Researcher: The target is a DUF192 domain-containing protein from Sphingobium.

Target sequence: MKRKSWLWTASLALLIAASGCRGDAPAAPAARDDGPDAAPTTREGEVQLRITTASGDIRRFQVELAVDDASQQRGLMERTHLDPDAGMLFPYPYPVAASFWMKNTPLPLDLIFIRPDGTIAAILPGEPNDLTPLSAGEAVSGVLEVNRGRAEALGVAPSDKVSWGNCDEAPPAANAWRADRFCPGEAE

Starting minibinder: QDRVEVRIEELEDDRYEATVTVTDEDGNPVEFDVEWEDNYVEFEFDVVNEDGNRFEGPAVIPPA

Structure prediction before any mutation:
């Protein structure tokens, strides 16, 4: 049936017997925070972005925000490495026709164009240092850049749904735009 | 739904010209140029083609 979750639980209980040496220091449940799903140690200038695939799987990225003029002008220029779930998000306060280029960008990228309703409009490959413009051909509310091939590896495709930031919070009282929060489908 | 296509040409070190083509759902186009000196330009366009079709919107050309 469903949802078992039960077993391990029971199974995990059986593992306790092997912990005879009690350095198990239960205070170390904090150790569970060291799991592979643990958030990065720094959150300044970054946000969690989530993509829900057609099968309902949720893919999570920890991305830098390009929100000021300097970061928008630099993007990922000269960068040679991104961790597998890292990236850069270019959010916009209103839909824009965005046309990206790979000037001075040696890192191969997937560029993911995000509609105002949160669906992915296009996923385009960015070739290192290529000035050929890349666009979705329609207005977008954000563009996500990740390592080339990550979208395919994770089964991310056009029409998948994107959100970022804390969507469990109540909407901002002033209805002001925030670069660090995009929660499509909220009533505001 | 309008389509926006951009072609970029470098004029000299760090100066660029984009030829922007906007095409409406019926295939009517308008074309205009934008010049800039940095890695990023944000502009608004509001143009009318020879047939009287109006095209407008904000646009950006950021680097990756």
């Amino acid at each position: 049936m469903k949802r078992k979750s039960w077993l391990w639980t029971a199974s995990l209980a059986l593992l306790i017997a092997a912990s005879g040496c009690r350095g198990d220091a239960p205070a170390a449940p904090a150790a569970r925070d060291d799991g592979p799903d643990a958030a990065p140690t720094t959150r300044e200038g970054e946000v969690q972005l989530r993509i829900t695939t057609a099968s309902g799987d949720i893919r999570r990225f920890q991305v830098e925000l390009a929100v000021d003029d300097a970061s928008q002008q630099r993007g990922l220029m000269e960068r040679t490495h991104l961790d597998p779930d890292a990236g850069m998000l270019f959010p916009y306060p209103y839909p824009v026709a965005a046309s990206f280029w790979m000037k001075n960008t040696p890192l191969p990228l997937d560029l993911i164009f995000i509609r105002p309703d949160g669906t992915i409009a296009a996923i385009l490959p960015g070739e290192p240092n290529d000035l050929t413009p890349l666009s979705a051909g329609e207005a977008v509310s954000g563009v996500l850049e990740v390592n080339r091939g990550r979208a395919e590896a994770l089964g991310v495709a056009p029409s998948d749904k994107v959100s970022w930031g804390n969507c469990d919070e109540a909407p901002p009282a002033a209805n002001a735009w925030r670069a660090d929060r995009f929660c499509p489908g909220e009533a505001e | 739904q309008d389509r926006v296509e951009v072609r970029i040409e470098e004029l000299e070190d760090d100066r660029y010209e984009a030829t922007v083509t906007v095409t409406d759902e019926d295939g009517n186009p308008v074309e205009f140029d934008v010049e800039w000196e940095d890695n990023y330009v944000e502009f608004e366009f509001d143009v009318v083609n020879e047939d009287g079709n109006r095209f407008e919107g904000p646009a950006v050309i950021p680097p990756a």

Everything said here about structures and binding comes from computational prediction, not measurement.

The binder's Asn39 sits in a loop, touching the target's Met77 and Lys103 and hydrogen bonding to that lysine. Assume N39D is introduced. Is binding predicted to drop?

Modeller: Yes, it is predicted to drop sharply, and the mutant has no reliable placement on the target. A negative charge near a lysine looks attractive, but aspartate lacks the amide's hydrogen-bond donor and is costlier to shield from water. The site may need a neutral polar group.

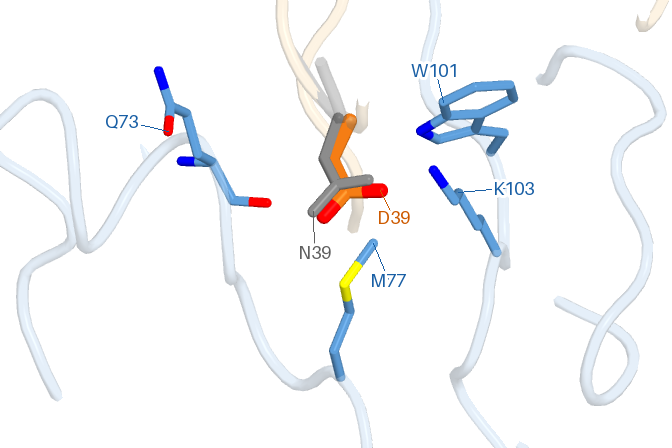
N39D laid onto the parent's pose near Gln73, Met77, Trp101 and Lys103, with the old side chain gray, the new one orange and target residues blue. Throughout, dashed lines are the polar contacts of just the one model drawn; the description keeps to bonds found in a majority of the models.

Researcher: Ala59, in the binder's fifth strand, rests against the target's Ala97. Does A59E make a better or a worse binder?

Modeller: A far worse one, by prediction, with no trustworthy bound arrangement. The binder's Pro58 and Val60 both form backbone hydrogen bonds with the target's Ala97. A long, charged side chain between them may disturb that close strand pairing.

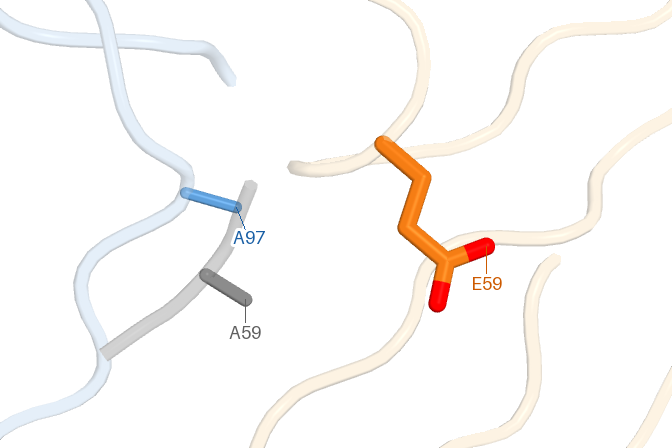
A59E laid onto the parent's pose beside the target's Ala97.

Researcher: Further along that strand, Ile61 contacts the target's Ser99. What's the predicted effect of I61L?

Modeller: Negative, and strongly so. The complex can no longer be modelled with confidence. Leucine is the same size, but isoleucine branches next to the backbone, which favors an extended strand. That shape may matter here.

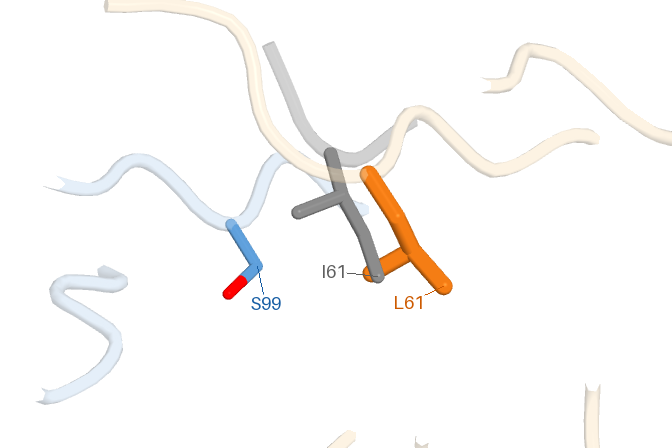
I61L beside the target's Ser99.

Researcher: Val6, in the binder's first strand, lies against the target's Ser99 and Pro133. With V6L, is binding predicted to fall?

Modeller: No, it is predicted to stay level. Leucine keeps both partners, while the pose shifts and the binder's Ile61 loses touch with the target's Ser99. There seems to be room for a longer side chain, though this one reaches nothing new. The parent keeps valine.

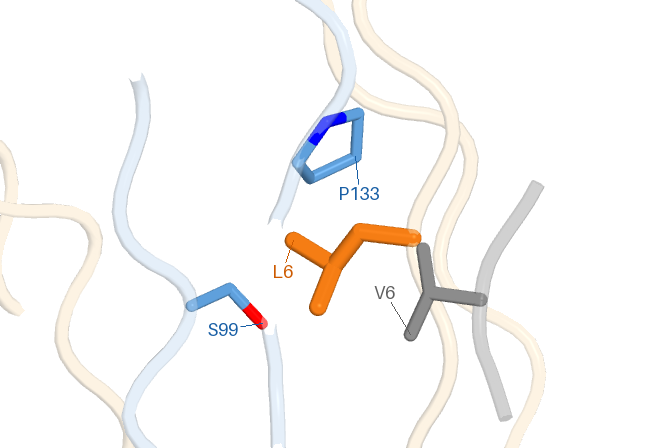
V6L with the target's Ser99 and Pro133.

Researcher: On the same strand, Val4 touches the target's Ala97. Could you assess whether V4L makes the binder better or worse?

Modeller: Worse, according to the prediction, and its position on the target becomes uncertain. Compact valine may fit beside the paired strands more easily than leucine, but without a dependable pose that is only an inference.

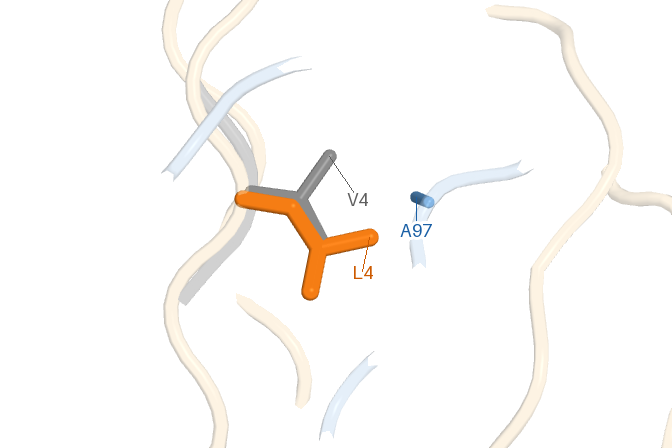
V4L laid onto the parent's pose next to the target's Ala97.

Researcher: Back to Val6 and its target partners, Ser99 and Pro133. What is V6I expected to do to binding?

Modeller: Neutral. Isoleucine meets the same residues, the pose moves, and the hydrogen bond from the binder's Glu42 to the target's Tyr94 disappears. As with leucine, the added carbon finds no new partner, which may be why nothing is gained. The starting design remains the parent.

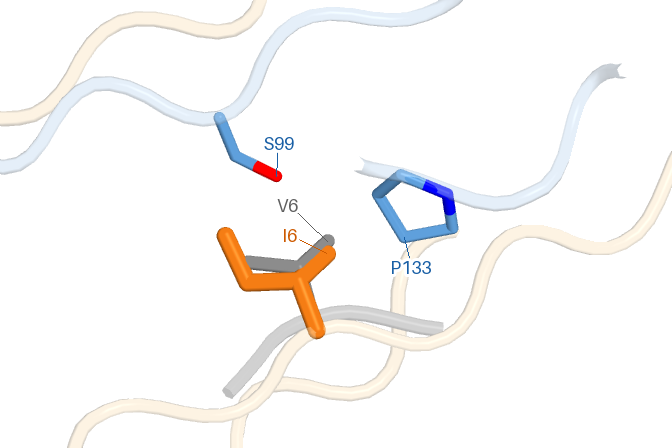
V6I with the target's Ser99 and Pro133.

Researcher: Suppose N39K replaces the asparagine that contacts the target's Met77 and bonds to its Lys103. Is binding predicted to drop?

Modeller: Yes, predicted to drop, with no convincing docked structure. Lysine is long, cannot accept a hydrogen bond, and would bring a positive charge close to the target's Lys103. Since both charges fare badly, the small neutral amide probably matters in itself.

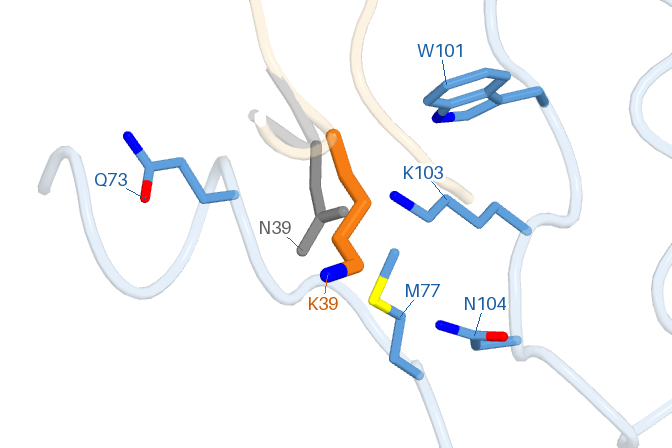
N39K laid onto the parent's pose among the target's Gln73, Met77, Trp101, Lys103 and Asn104.

Researcher: Next door in the binder's loop, Asp38 only grazes the target's Trp101. Does D38G give a better or a worse binder?

Modeller: A much better binder, the prediction says. The pose shifts, and the backbone of Gly38 forms a hydrogen bond to the target's Lys103. Glycine allows backbone angles that other residues find difficult, so it may let the loop settle against the target. Removing a charge near Trp101 could also help. This mutant becomes the parent.

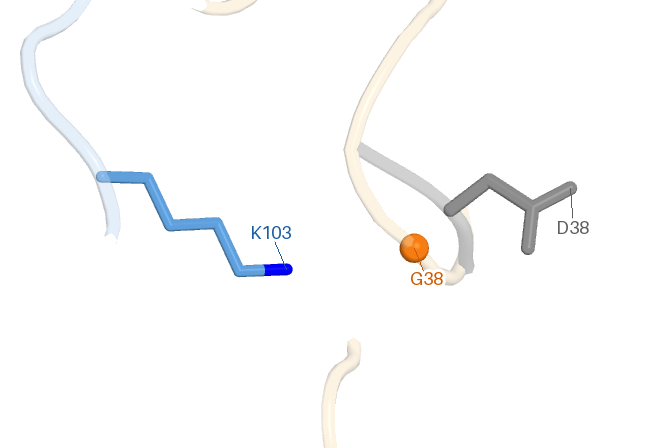
D38G near the target's Lys103, with the old binder laid onto the new pose.

Researcher: Phe43, in the binder's fourth strand, has no lasting contact with the target. What's the predicted effect of F43V?

Modeller: Strongly negative. Valine makes no lasting contact either, but the pose changes: the binder's Ile61 now meets the target's Trp101, while the binder's Tyr40 leaves the target's Gln72. The large ring may support the binder's own fold, so shrinking it could disturb the interface indirectly.

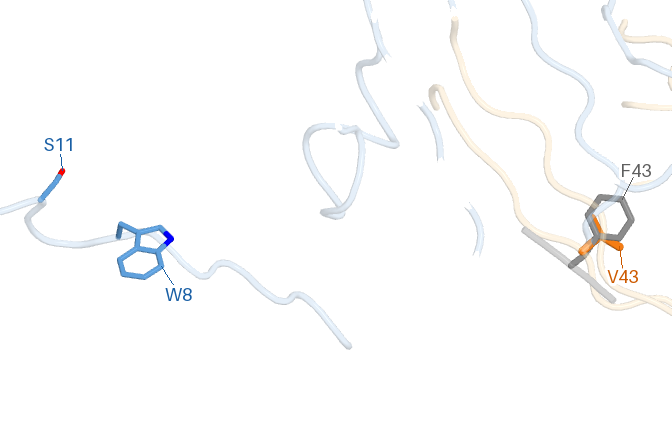
F43V with the target's Trp8 and Ser11.

Researcher: Its neighbor Glu44 also lacks a steady target partner. Assume E44S is introduced. Is binding predicted to weaken?

Modeller: Yes, it is predicted to weaken. Serine likewise stays clear of the target, so the contacts don't explain the loss.

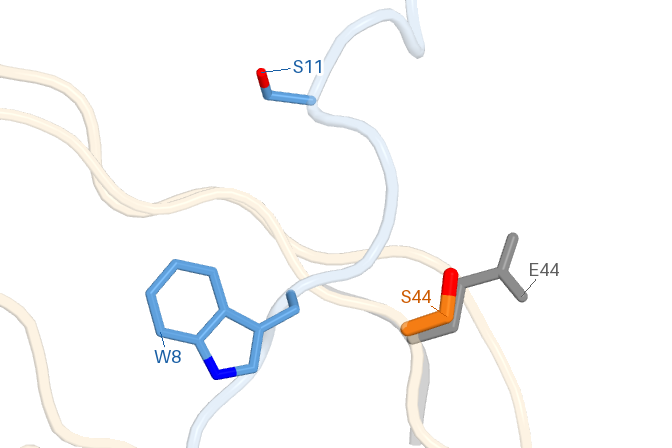
E44S with the target's Trp8 and Ser11.

Researcher: Ile8, in the binder's first strand, nestles against the target's Trp101 and Pro133. Is the I8Y mutant a better or a worse binder?

Modeller: It is predicted to be far worse. Tyrosine keeps those partners, adds the target's Leu131, and hydrogen bonds to the backbone of Leu131 and Thr132. However, the binder's Val6 loses its contact with the target's Pro133. The bulky ring may disrupt a fit that suits isoleucine, so extra contacts need not mean stronger predicted binding.

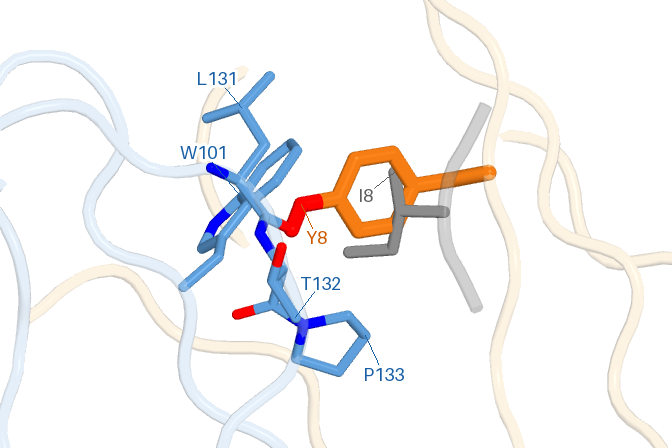
I8Y among the target's Trp101, Leu131, Thr132 and Pro133.

Researcher: Glu35, in the binder's third strand, makes no consistent contact with the target in this parent. What's the predicted effect of E35R?

Modeller: Neutral. Arginine finds no consistent partner either, which probably explains why reversing the charge matters so little. The parent still carries only D38G.

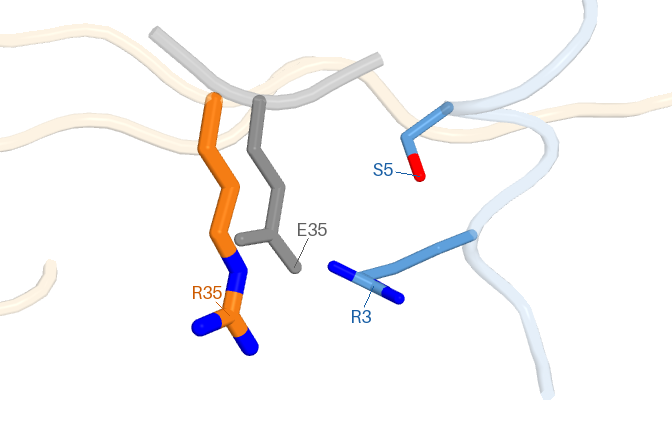
E35R with the target's Arg3 and Ser5.

Researcher: In this parent, Asn39 touches the target's Met77 and Lys103. It hydrogen bonds to Lys103, to the backbone of Gln73 and, through its own backbone, to Trp101. With N39F, is binding predicted to drop?

Modeller: Yes, a steep drop is predicted, and no credible pose emerges. Phenylalanine might suit a methionine neighbor, but it is bulky and its side chain cannot replace those hydrogen bonds. Together with aspartate and lysine, it suggests a site that needs asparagine's particular size and polarity.

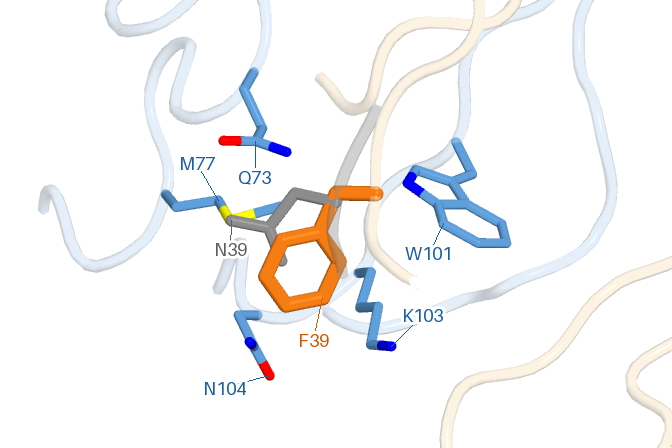
N39F with the target's Gln73, Met77, Trp101, Lys103 and Asn104.

Researcher: The binder's Val6 still sits against the target's Ser99 and Pro133. Could you judge whether V6F makes a better or a worse binder?

Modeller: A better binder, by prediction. The ring keeps both partners and also reaches the target's Ala97 and Ser135, although the binder's Asn39 loses its hydrogen bond to the target's Gln73 backbone. Phenylalanine seems broad enough to cover a surface that valine, leucine and isoleucine only partly span. V6F joins D38G in the parent.

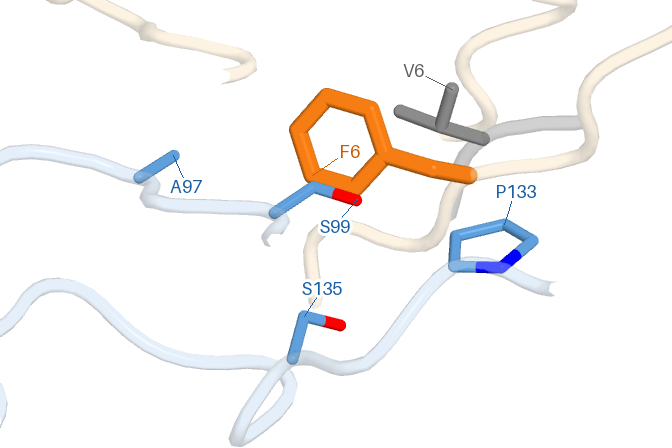
V6F with the target's Ala97, Ser99, Pro133 and Ser135.

Researcher: Now take that Phe6, lying across the target's Ala97, Ser99, Pro133 and Ser135. What's the expected effect of F6L?

Modeller: Negative. Leucine holds on to Ser99 and Pro133 but no longer reaches Ala97 or Ser135. This supports the idea that the ring's wider coverage matters more than hydrophobicity alone. Phenylalanine stays.

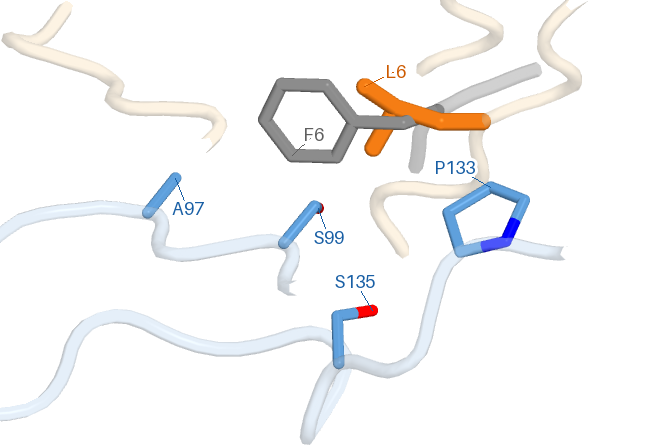
F6L with the target's Ala97, Ser99, Pro133 and Ser135.

Researcher: Pro58, in the binder's fifth strand, touches the target's Tyr94 and Val96 and makes a backbone hydrogen bond with Ala97. Assume P58L is introduced. Is binding predicted to drop?

Modeller: No, it is predicted to hold about steady. The pose shifts and the Tyr94 contact goes, but leucine keeps Val96 and the bond to Ala97. Backbone pairing may count for more here than the exact side chain. The parent keeps proline.

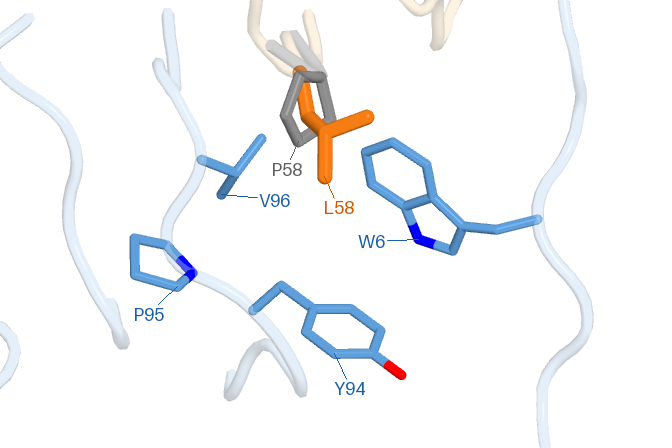
P58L with the target's Trp6, Tyr94, Pro95 and Val96.

Researcher: Which design comes out best overall?

Modeller: The one with V6F+D38G. It is predicted to bind far better than the starting design, and its interface is modelled with confidence.

Final sequence: QDRVEFRIEELEDDRYEATVTVTDEDGNPVEFDVEWEGNYVEFEFDVVNEDGNRFEGPAVIPPA

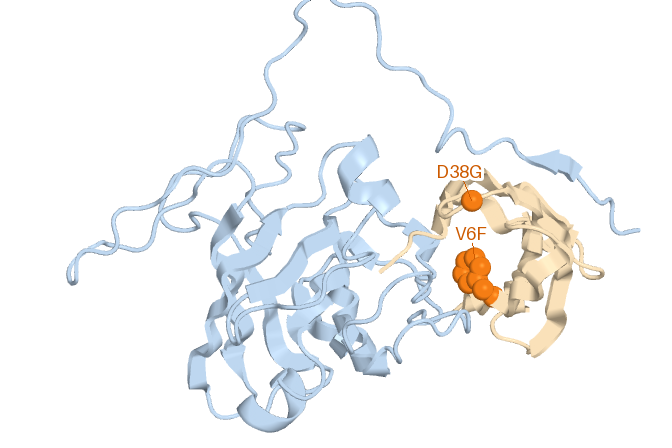
The whole final complex, with the target pale blue, the binder pale orange and the V6F+D38G positions as orange spheres.

Researcher: What does this target want from a binder?

Modeller: The predictions favor an extended segment, binder residues 58 to 64, whose backbone pairs with the target's Ala97, Ser99 and Trp101 and also bonds to Leu76. Along it, they favor small alanine at 59 and branched isoleucine at 61, while 58 accepts proline or leucine.

In the binder's first strand, they favor compact valine at 4, a phenylalanine at 6 spanning the target's Ala97, Ser99, Pro133 and Ser135, and isoleucine at 8 against the target's Trp101 and Pro133. The binder's Tyr16 and Trp36 also flank Trp101, and its Asp14 forms a salt bridge with the target's Lys103, though no mutant tests these. In the loop that meets Lys103, glycine at 38 and asparagine at 39 are preferred.

The predictions argue against charge or bulk at binder position 39, glutamate at 59, leucine at 4 or 61, and tyrosine at 8. They also favor keeping Phe43 and Glu44, even though neither steadily touches the target.